# An antibody Fv against a cold-shock domain

The binder covered a short helix and the neighboring strands and loops of its target, a cold-shock DNA-binding domain protein from Alphaproteobacteria. This surface mixed glutamines and hydrophobic side chains with several charged residues.

Target sequence: MTIGTVKFFNTDKGYGFIAPENGGNDSFVHFSAVQQAGMATLSKDQRLSYEVETDRRGKQSAINLASA

Starting Fv: VH: EVQLLESGGGLVQPGGSLRLSCAASGFTFRKYLLSWVRQAPGKGLEWVSSINGKSSNIYYADSVKGRFTISRDNSKNTLYLQMNSLRAEDTAVYYCARDPRPFSRDPSDGVVWGQGTTVTVSS VL: QAVLTQPASLSASPGASASLTCTLRSGIRVRLYYIYWYQQKPGSPPQYLLRYLSDSYKQQGSGVPSRFSGSKDASANAGILLISGLQSEDEADYYCMIWYDGALVFGGGTKLTVL

Structure prediction before any mutation:
Amino acid sequence: MTIGTVKFFNTDKGYGFIAPENGGNDSFVHFSAVQQAGMATLSKDQRLSYEVETDRRGKQSAINLASA
Amino acid sequence: EVQLLESGGGLVQPGGSLRLSCAASGFTFRKYLLSWVRQAPGKGLEWVSSINGKSSNIYYADSVKGRFTISRDNSKNTLYLQMNSLRAEDTAVYYCARDPRPFSRDPSDGVVWGQGTTVTVSS
Amino acid sequence: QAVLTQPASLSASPGASASLTCTLRSGIRVRLYYIYWYQQKPGSPPQYLLRYLSDSYKQQGSGVPSRFSGSKDASANAGILLISGLQSEDEADYYCMIWYDGALVFGGGTKLTVL
């Protein structure tokens, strides 16, 4: 489990990035994970807990989002 | 082998209560989002409630809010649905279902449905 | 006004193809959603067929033949389930579903008849 803040979320393109609170690489977040978490969208600087999972192409993606 | 097995259905009068259970095996239970979905006789599928692995995100259909409570016990690999104040329109087969891991392409990590348990609310 | 709309019925001949549509309500862009598809035969629970977000993010269910495939029609704002080489056992109810704002939302289902 990782805690981080939303750097940005582009609702038209359906993705954004989350910066981990304690350092490390930013995590990509897709709109599908946001909807599955019961959130309509994400806002810049929103604080979240999340897990990181590697997708098919080796990209680290945020999943299991919750308000932190 | 991934399995979900519902139990606890039965005949109950309006206003009564039932507790459904869904026993899971064959996967790392705590990592998966789980849902209850029901189907009234001759009708389509209707979502009831969902709970994520940590129980930090819990959601209910408007039709059951305040009457039903979803929970899970990860030490027992079991999902629950406490149903109170039952109404005739709650009569249905109740399925538990496991959602896949996000972005999984593994066919073995797809949606899994249980066999269902029947709830009949009748005078 | 329904979030997902499916035609109530569809008929097609053995060996032909059927294209089942799942149309999202105006304002809900199909591009952004995994579209899940389920098959249900009378007296049985639903069976997972596949889900489709894009060609890079799709998942076939275990044991589901490749003649079942998912796609999207952006101009119609719809998810598509294509069943090619129709067989008599494909006669069933077919449901689409999306995750929408924390809820699972099902379409009303399409009864596919293979004549």
């Amino acid at each position: 489990m990782t805690i981080g803040t939303v750097k940005f979320f582009n609702t038209d393109k359906g993705y954004g990035f989350i910066a981990p609170e304690n350092g490390g690489n930013d995590s990509f977040v897709h709109f599908s994970a946001v909807q599955q978490a019961g959130m309509a969208t994400l806002s810049k600087d929103q604080r979240l807990s999340y897990e990181v999972e590697t997708d098919r192409r080796g990209k680290q993606s945020a999943i299991n989002l919750a308000s932190a | 082998e991934v399995q979900l097995l519902e139990s606890g259905g039965g005949l109950v009068q309006p206003g009564g209560s039932l507790r459904l259970s869904c026993a899971a095996s064959g996967f790392t239970f705590r990592k998966y989002l789980l849902s209850w979905v029901r189907q009234a006789p001759g009708k389509g599928l209707e979502w009831v409630s969902s709970i994520n692995g940590k129980s930090s995100n819990i959601y209910y259909a408007d039709s059951v809010k305040g009457r039903f409570t979803i929970s899970r016990d990860n030490s027992k690999n079991t999902l629950y649905l406490q149903m109170n104040s039952l109404r005739a329109e709650d009569t249905a087969v109740y399925y538990c279902a496991r959602d896949p891991r996000p972005f999984s392409r593994d066919p073995s990590d797809g949606v899994v449905w249980g066999q269902g348990t029947t709830v009949t609310v009748s005078s | 006004q329904a979030v997902l709309t499916q035609p109530a019925s569809l008929s097609a001949s053995p060996g032909a193809s059927a294209s089942l549509t799942c149309t999202l309500r105006s304002g809900i862009r199909v591009r952004l959603y995994y579209i899940y598809w389920y098959q249900q035969k009378p007296g049985s629970p639903p069976q997972y067929l596949l889900r489709y977000l894009s060609d890079s993010y799709k998942q076939q269910g275990s044991g589901v033949p490749s003649r079942f495939s998912g796609s999207k029609d952006a101009s119609a704002n719809a998810g598509i389930l294509l069943i090619s080489g129709l067989q008599s056992e494909d006669e069933a109810d077919y449901y689409c579903m999306i995750w929408y704002d924390g809820a699972l939302v099902f379409g009303g289902g399409t009864k596919l008849t293979v004549l």

Binder residues carry H: (heavy chain) or L: (light chain), target residues have no prefix, and numbering is sequential along each chain. Each variant was built on the template, the best design up to that point. All structures and effects on binding were computational predictions, not measurements.

## 1. L:L32→T + L:Y100→N

L:L32 in CDR-L1 rested against F31, while L:Y100 in CDR-L3 grazed Q35. As I read the prediction, the pair was a loss for binding, and the template stayed. The variant could not be placed reliably. Threonine may have covered the phenyl ring less well than leucine, but neither substitution was isolated.

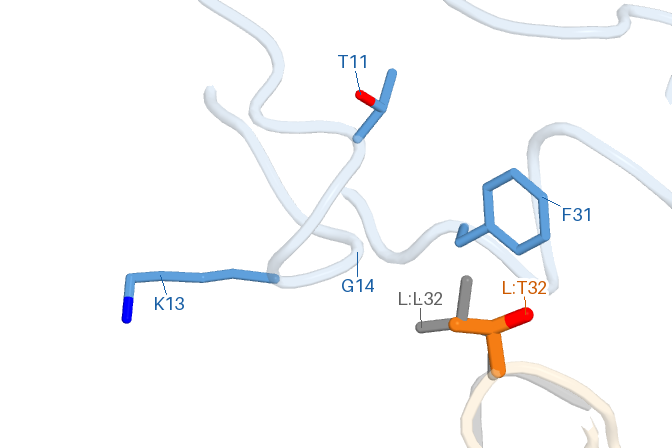
L:L32→T overlaid on the template's pose near T11, K13, G14 and F31, with the old side chain gray, the new one orange and target residues blue. Here and below, any dashes link polar atoms that lie close in one sampled model; the description keeps to bonds found in a majority of the models.

## 2. H:F103→G

H:F103 in CDR-H3 lay against H30, S61 and I63. According to the prediction, this variant bound far worse than the template, and it was dropped. No dependable pose emerged. Removing the ring probably sacrificed packing against the target's strands, and glycine may also have loosened the loop.

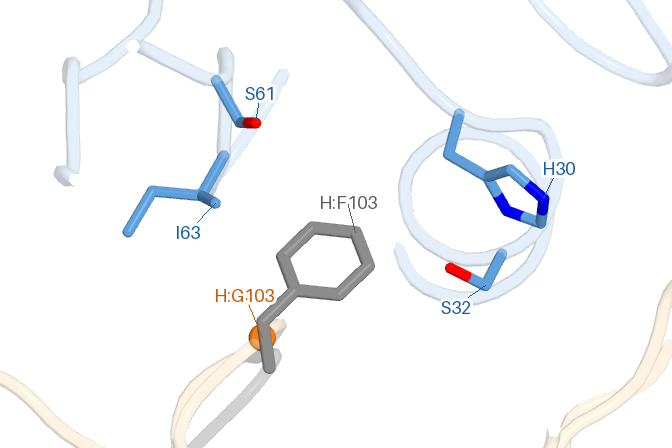
H:F103→G overlaid on the template's pose, with H30, S32, S61 and I63.

## 3. H:R105→Y + L:G102→T

H:R105 in CDR-H3 leaned on R56 despite their shared positive charge, and L:G102 in CDR-L3 brushed Q35 and G38. When both substitutions were introduced, predicted binding declined sharply, so neither was kept. The binding geometry was too uncertain to show which was responsible.

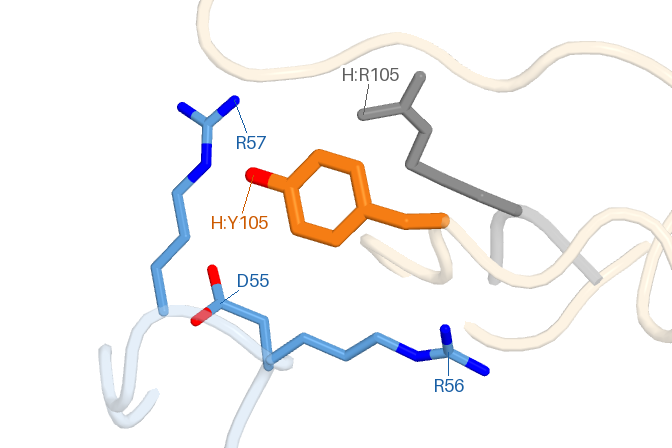
H:R105→Y beside D55, R56 and R57.

## 4. L:D101→L

L:D101 in CDR-L3 hydrogen-bonded to Q35 through its backbone. The way I see it, this substitution was a large predicted gain, and the variant became the template. Leucine preserved the backbone bond and added contact with A40. A nonpolar side chain probably suited that alanine better than a carboxylate, which is costly to withdraw from water.

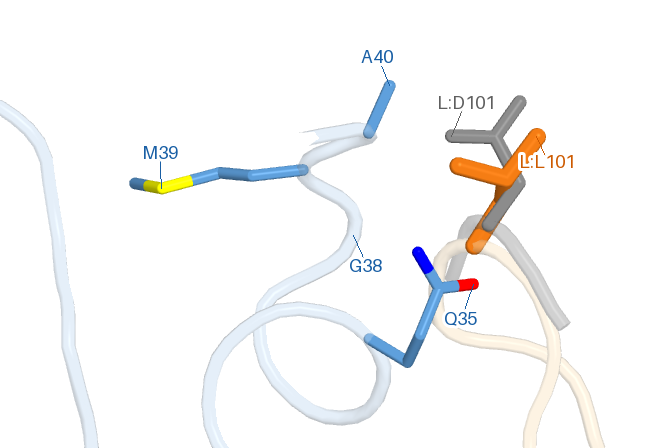
L:D101→L with Q35, G38, M39 and A40.

## 5. H:F103→N + L:R29→Y

In the new template, H:F103 contacted H30, and L:R29 in CDR-L1 formed a salt bridge with D12. The variant was predicted to bind worse and was set aside. Asparagine only skimmed S32, and tyrosine found no consistent partner. Losing the phenyl ring was a plausible cause, given variant 2, although the paired substitutions left this unsettled.

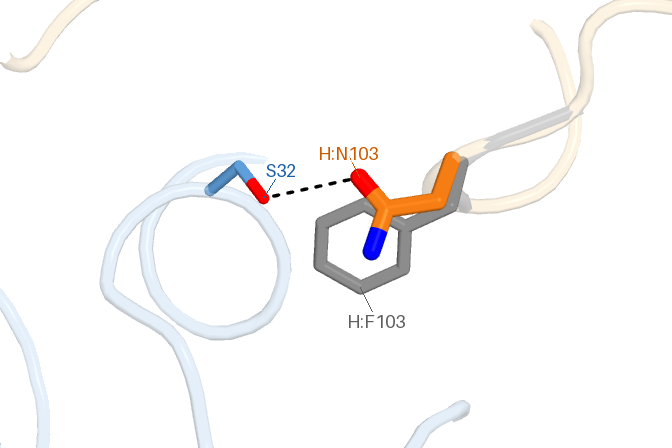
H:F103→N near S32, with the earlier binder overlaid on the new pose.

## 6. L:G102→V

L:G102 now shared a backbone-to-backbone hydrogen bond with Q35. With valine introduced, modelled binding fell steeply, and the template was retained. No trustworthy pose was found. Such a close backbone approach may leave no room for a branched side chain, which would also fit the threonine in variant 3.

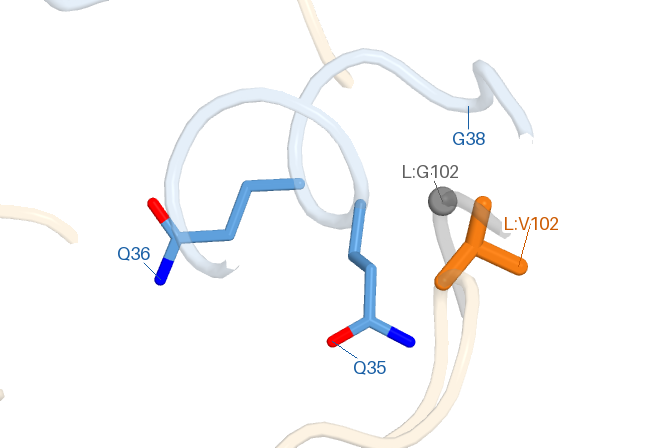
L:G102→V with Q35, Q36 and G38.

## 7. H:P102→L

H:P102 in CDR-H3 sat against I63. I read this substitution as a computed gain for binding, and it was carried forward. Leucine still touched I63 and also reached A33 on the helix. It likely filled a hydrophobic space between helix and strand that the compact proline could not span.

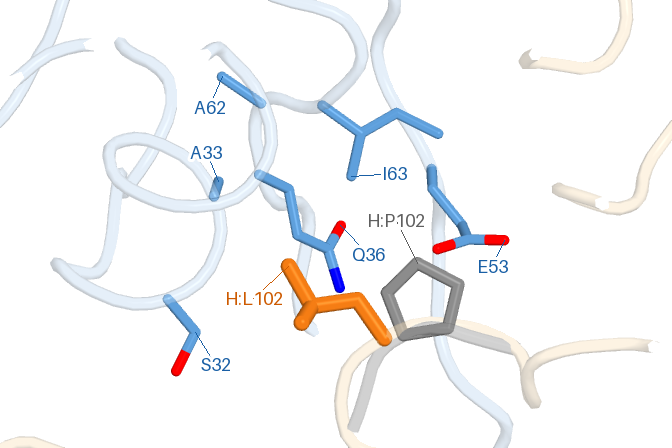
H:P102→L among S32, A33, Q36, E53, A62 and I63.

## 8. L:Y100→L

L:Y100 still made only glancing contact with Q35. According to the prediction, the variant bound about as well as the template, which stayed in place. Leucine touched Q35 just as lightly, suggesting that the aromatic ring had contributed little there.

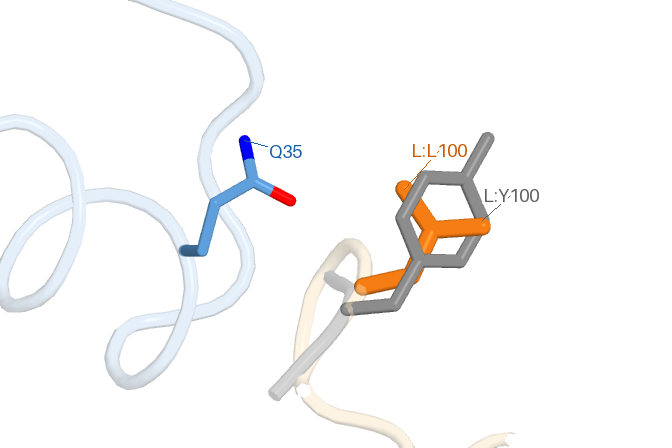
L:Y100→L beside Q35.

## 9. L:R29→N + L:R31→Y

In CDR-L1, L:R29 paired with the charge of D12, and L:R31 hydrogen-bonded to the backbone of D12 and K13. When both were replaced, predicted binding held roughly steady, and the template was unchanged. Asparagine made no lasting contact, while tyrosine settled against K13. Either that packing offset the lost bonds, or those bonds had been worth little.

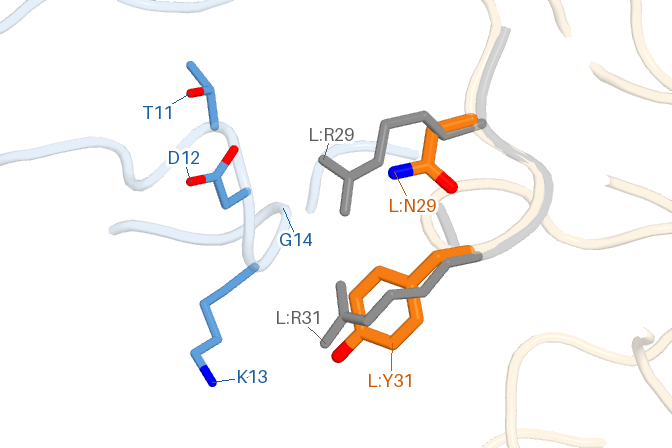
L:R29→N + L:R31→Y with T11, D12, K13 and G14.

## 10. H:L33→I + L:Y100→H

H:L33 in CDR-H1 only just reached Q36, as L:Y100 did Q35. To my eye, the pair was a predicted gain, and both entered the template. Isoleucine fitted against Q36, histidine hydrogen-bonded to Q35, and L:R29 gained packing against D12. Closer engagement of the helix glutamines probably helped, though neither substitution could be credited alone.

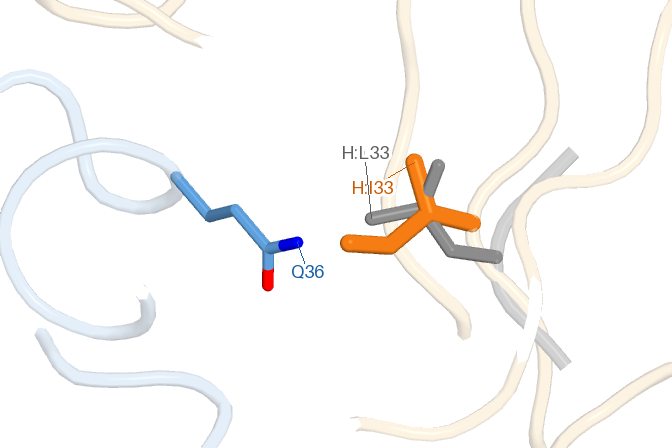
H:L33→I beside Q36.

## 11. H:L102→Y

H:L102 bridged A33 and I63. The prediction had this variant binding far worse than the template, so leucine stayed. Tyrosine kept both contacts and added packing and hydrogen bonds with H30 and S32. However, H:F103 traded H30 for D55, and L:R29 lost its packing against D12. The larger ring seemingly displaced its neighbor, at a cost the added bonds did not repay.

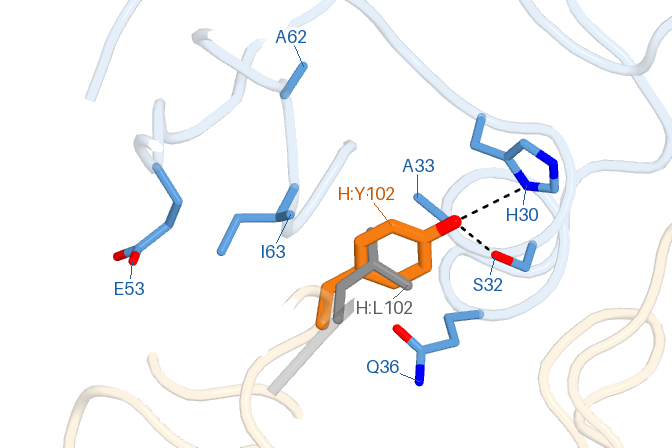
H:L102→Y among H30, S32, A33, Q36 and I63.

## 12. L:S56→D

L:S56 in CDR-L2 had no persistent contact with the target. When aspartate was introduced, computed binding stayed about level, and the template stood. Aspartate likewise found no partner, probably explaining the indifference. Elsewhere, H:N52 gained a hydrogen bond to N64, while L:R29 and L:R31 lost theirs to the backbones of D12 and K13, respectively.

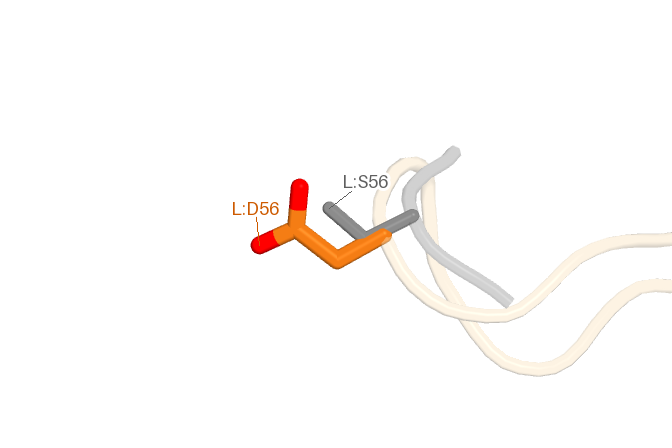
L:S56→D, with no target residue near enough to be drawn.

## 13. H:I33→P + H:L102→V

H:I33 rested on Q36, and H:L102 on A33 and I63. As I see it, the pair was a large predicted loss, and it was discarded. Proline disengaged from Q36, and valine retained only I63. The hydrogen bond from H:D99 to Q36 also vanished, as did some CDR-L1 contacts with D12 and K13. New packing of H:R105 against R56 and L:Y34 against S32 did not compensate. A looser hold on the helix was the likely cause, arising from either substitution or both.

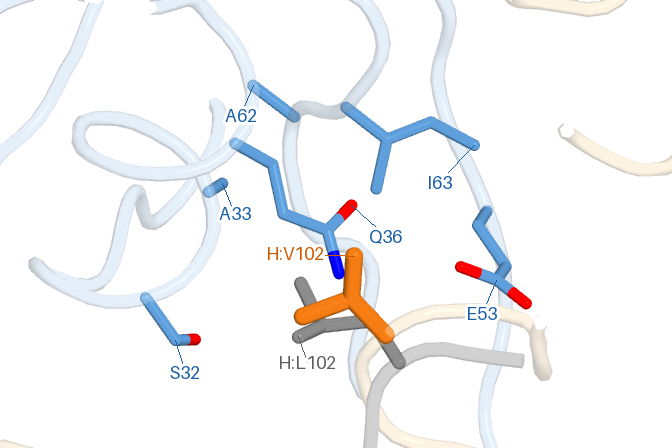
H:L102→V among S32, A33, Q36, E53, A62 and I63.

## 14. L:R29→N

L:R29 lay against D12, formed a salt bridge with it, and hydrogen-bonded to the backbone of T11 and D12. According to the prediction, the variant bound much like the template, which was kept. Asparagine maintained none of those contacts. Competition from water and the cost of ordering a flexible arginine may have cancelled most of their value.

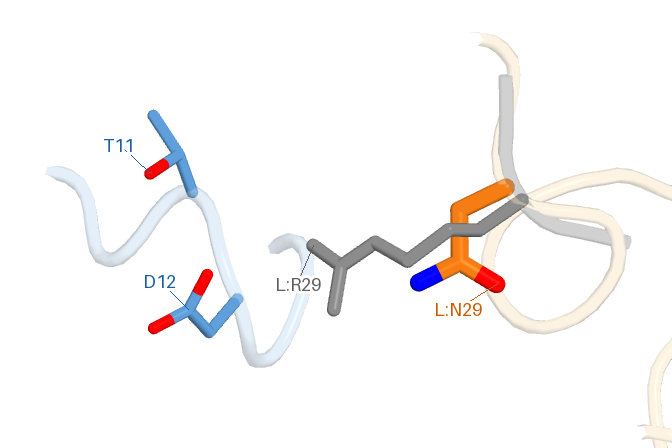
L:R29→N with T11 and D12.

## 15. H:R105→I

H:R105 sat close to the similarly charged R57. With isoleucine introduced, expected binding was essentially unchanged, and the substitution was not adopted. Isoleucine had no stable target contact, so any repulsion it relieved was probably weak. This tolerance further pointed to L:G102→T as the problem in variant 3, although H:R105→Y was never tested alone.

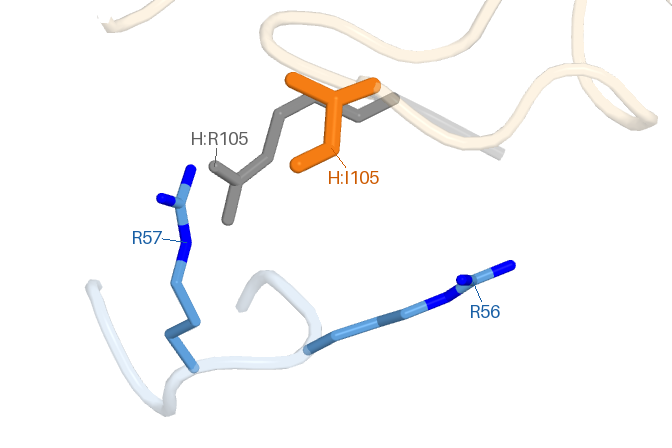
H:R105→I with R56 and R57.

## The final design

The best design was variant 10, carrying L:D101→L + H:P102→L + H:L33→I + L:Y100→H. It was predicted to bind far better than the starting Fv, and its interface was modelled with confidence.

Final Fv: VH: EVQLLESGGGLVQPGGSLRLSCAASGFTFRKYILSWVRQAPGKGLEWVSSINGKSSNIYYADSVKGRFTISRDNSKNTLYLQMNSLRAEDTAVYYCARDPRLFSRDPSDGVVWGQGTTVTVSS VL: QAVLTQPASLSASPGASASLTCTLRSGIRVRLYYIYWYQQKPGSPPQYLLRYLSDSYKQQGSGVPSRFSGSKDASANAGILLISGLQSEDEADYYCMIWHLGALVFGGGTKLTVL

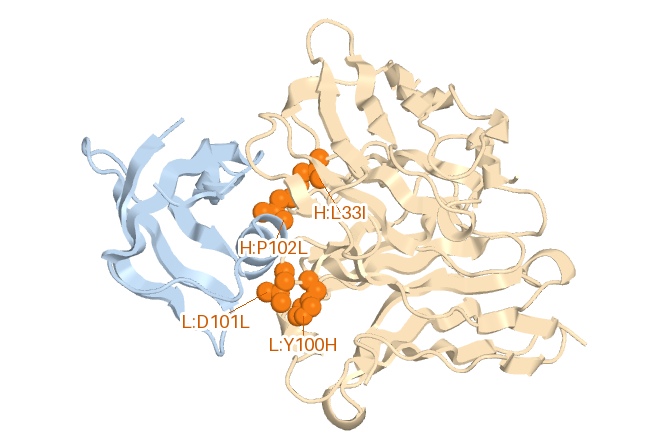
The whole final complex, with the target pale blue, the binder pale orange and side chains that differ from the start as orange spheres.

## What this target wants from a binder

The predictions favored a close fit around the target helix. In CDR-L3, that meant leucine at L:101 against A40 and glycine at L:102, both bonding to Q35 through their backbones. Histidine at L:100 and isoleucine at H:33 were favored as a pair, engaging Q35 and Q36. H:D99 and L:W99 also contacted Q36 but were never varied. In CDR-H3, the preference was for a medium-sized aliphatic side chain, leucine, at H:102 to span A33 and I63, with phenylalanine at H:103 against H30.

The predictions argued against branching at L:102, tyrosine at H:102 and removal of the H:103 ring. They also disfavored the combinations H:I33→P + H:L102→V and L:L32→T + L:Y100→N. Single changes of charge at L:29, L:56 and H:105 mattered little, suggesting that well-sized side chains around the helix counted for more than peripheral charges.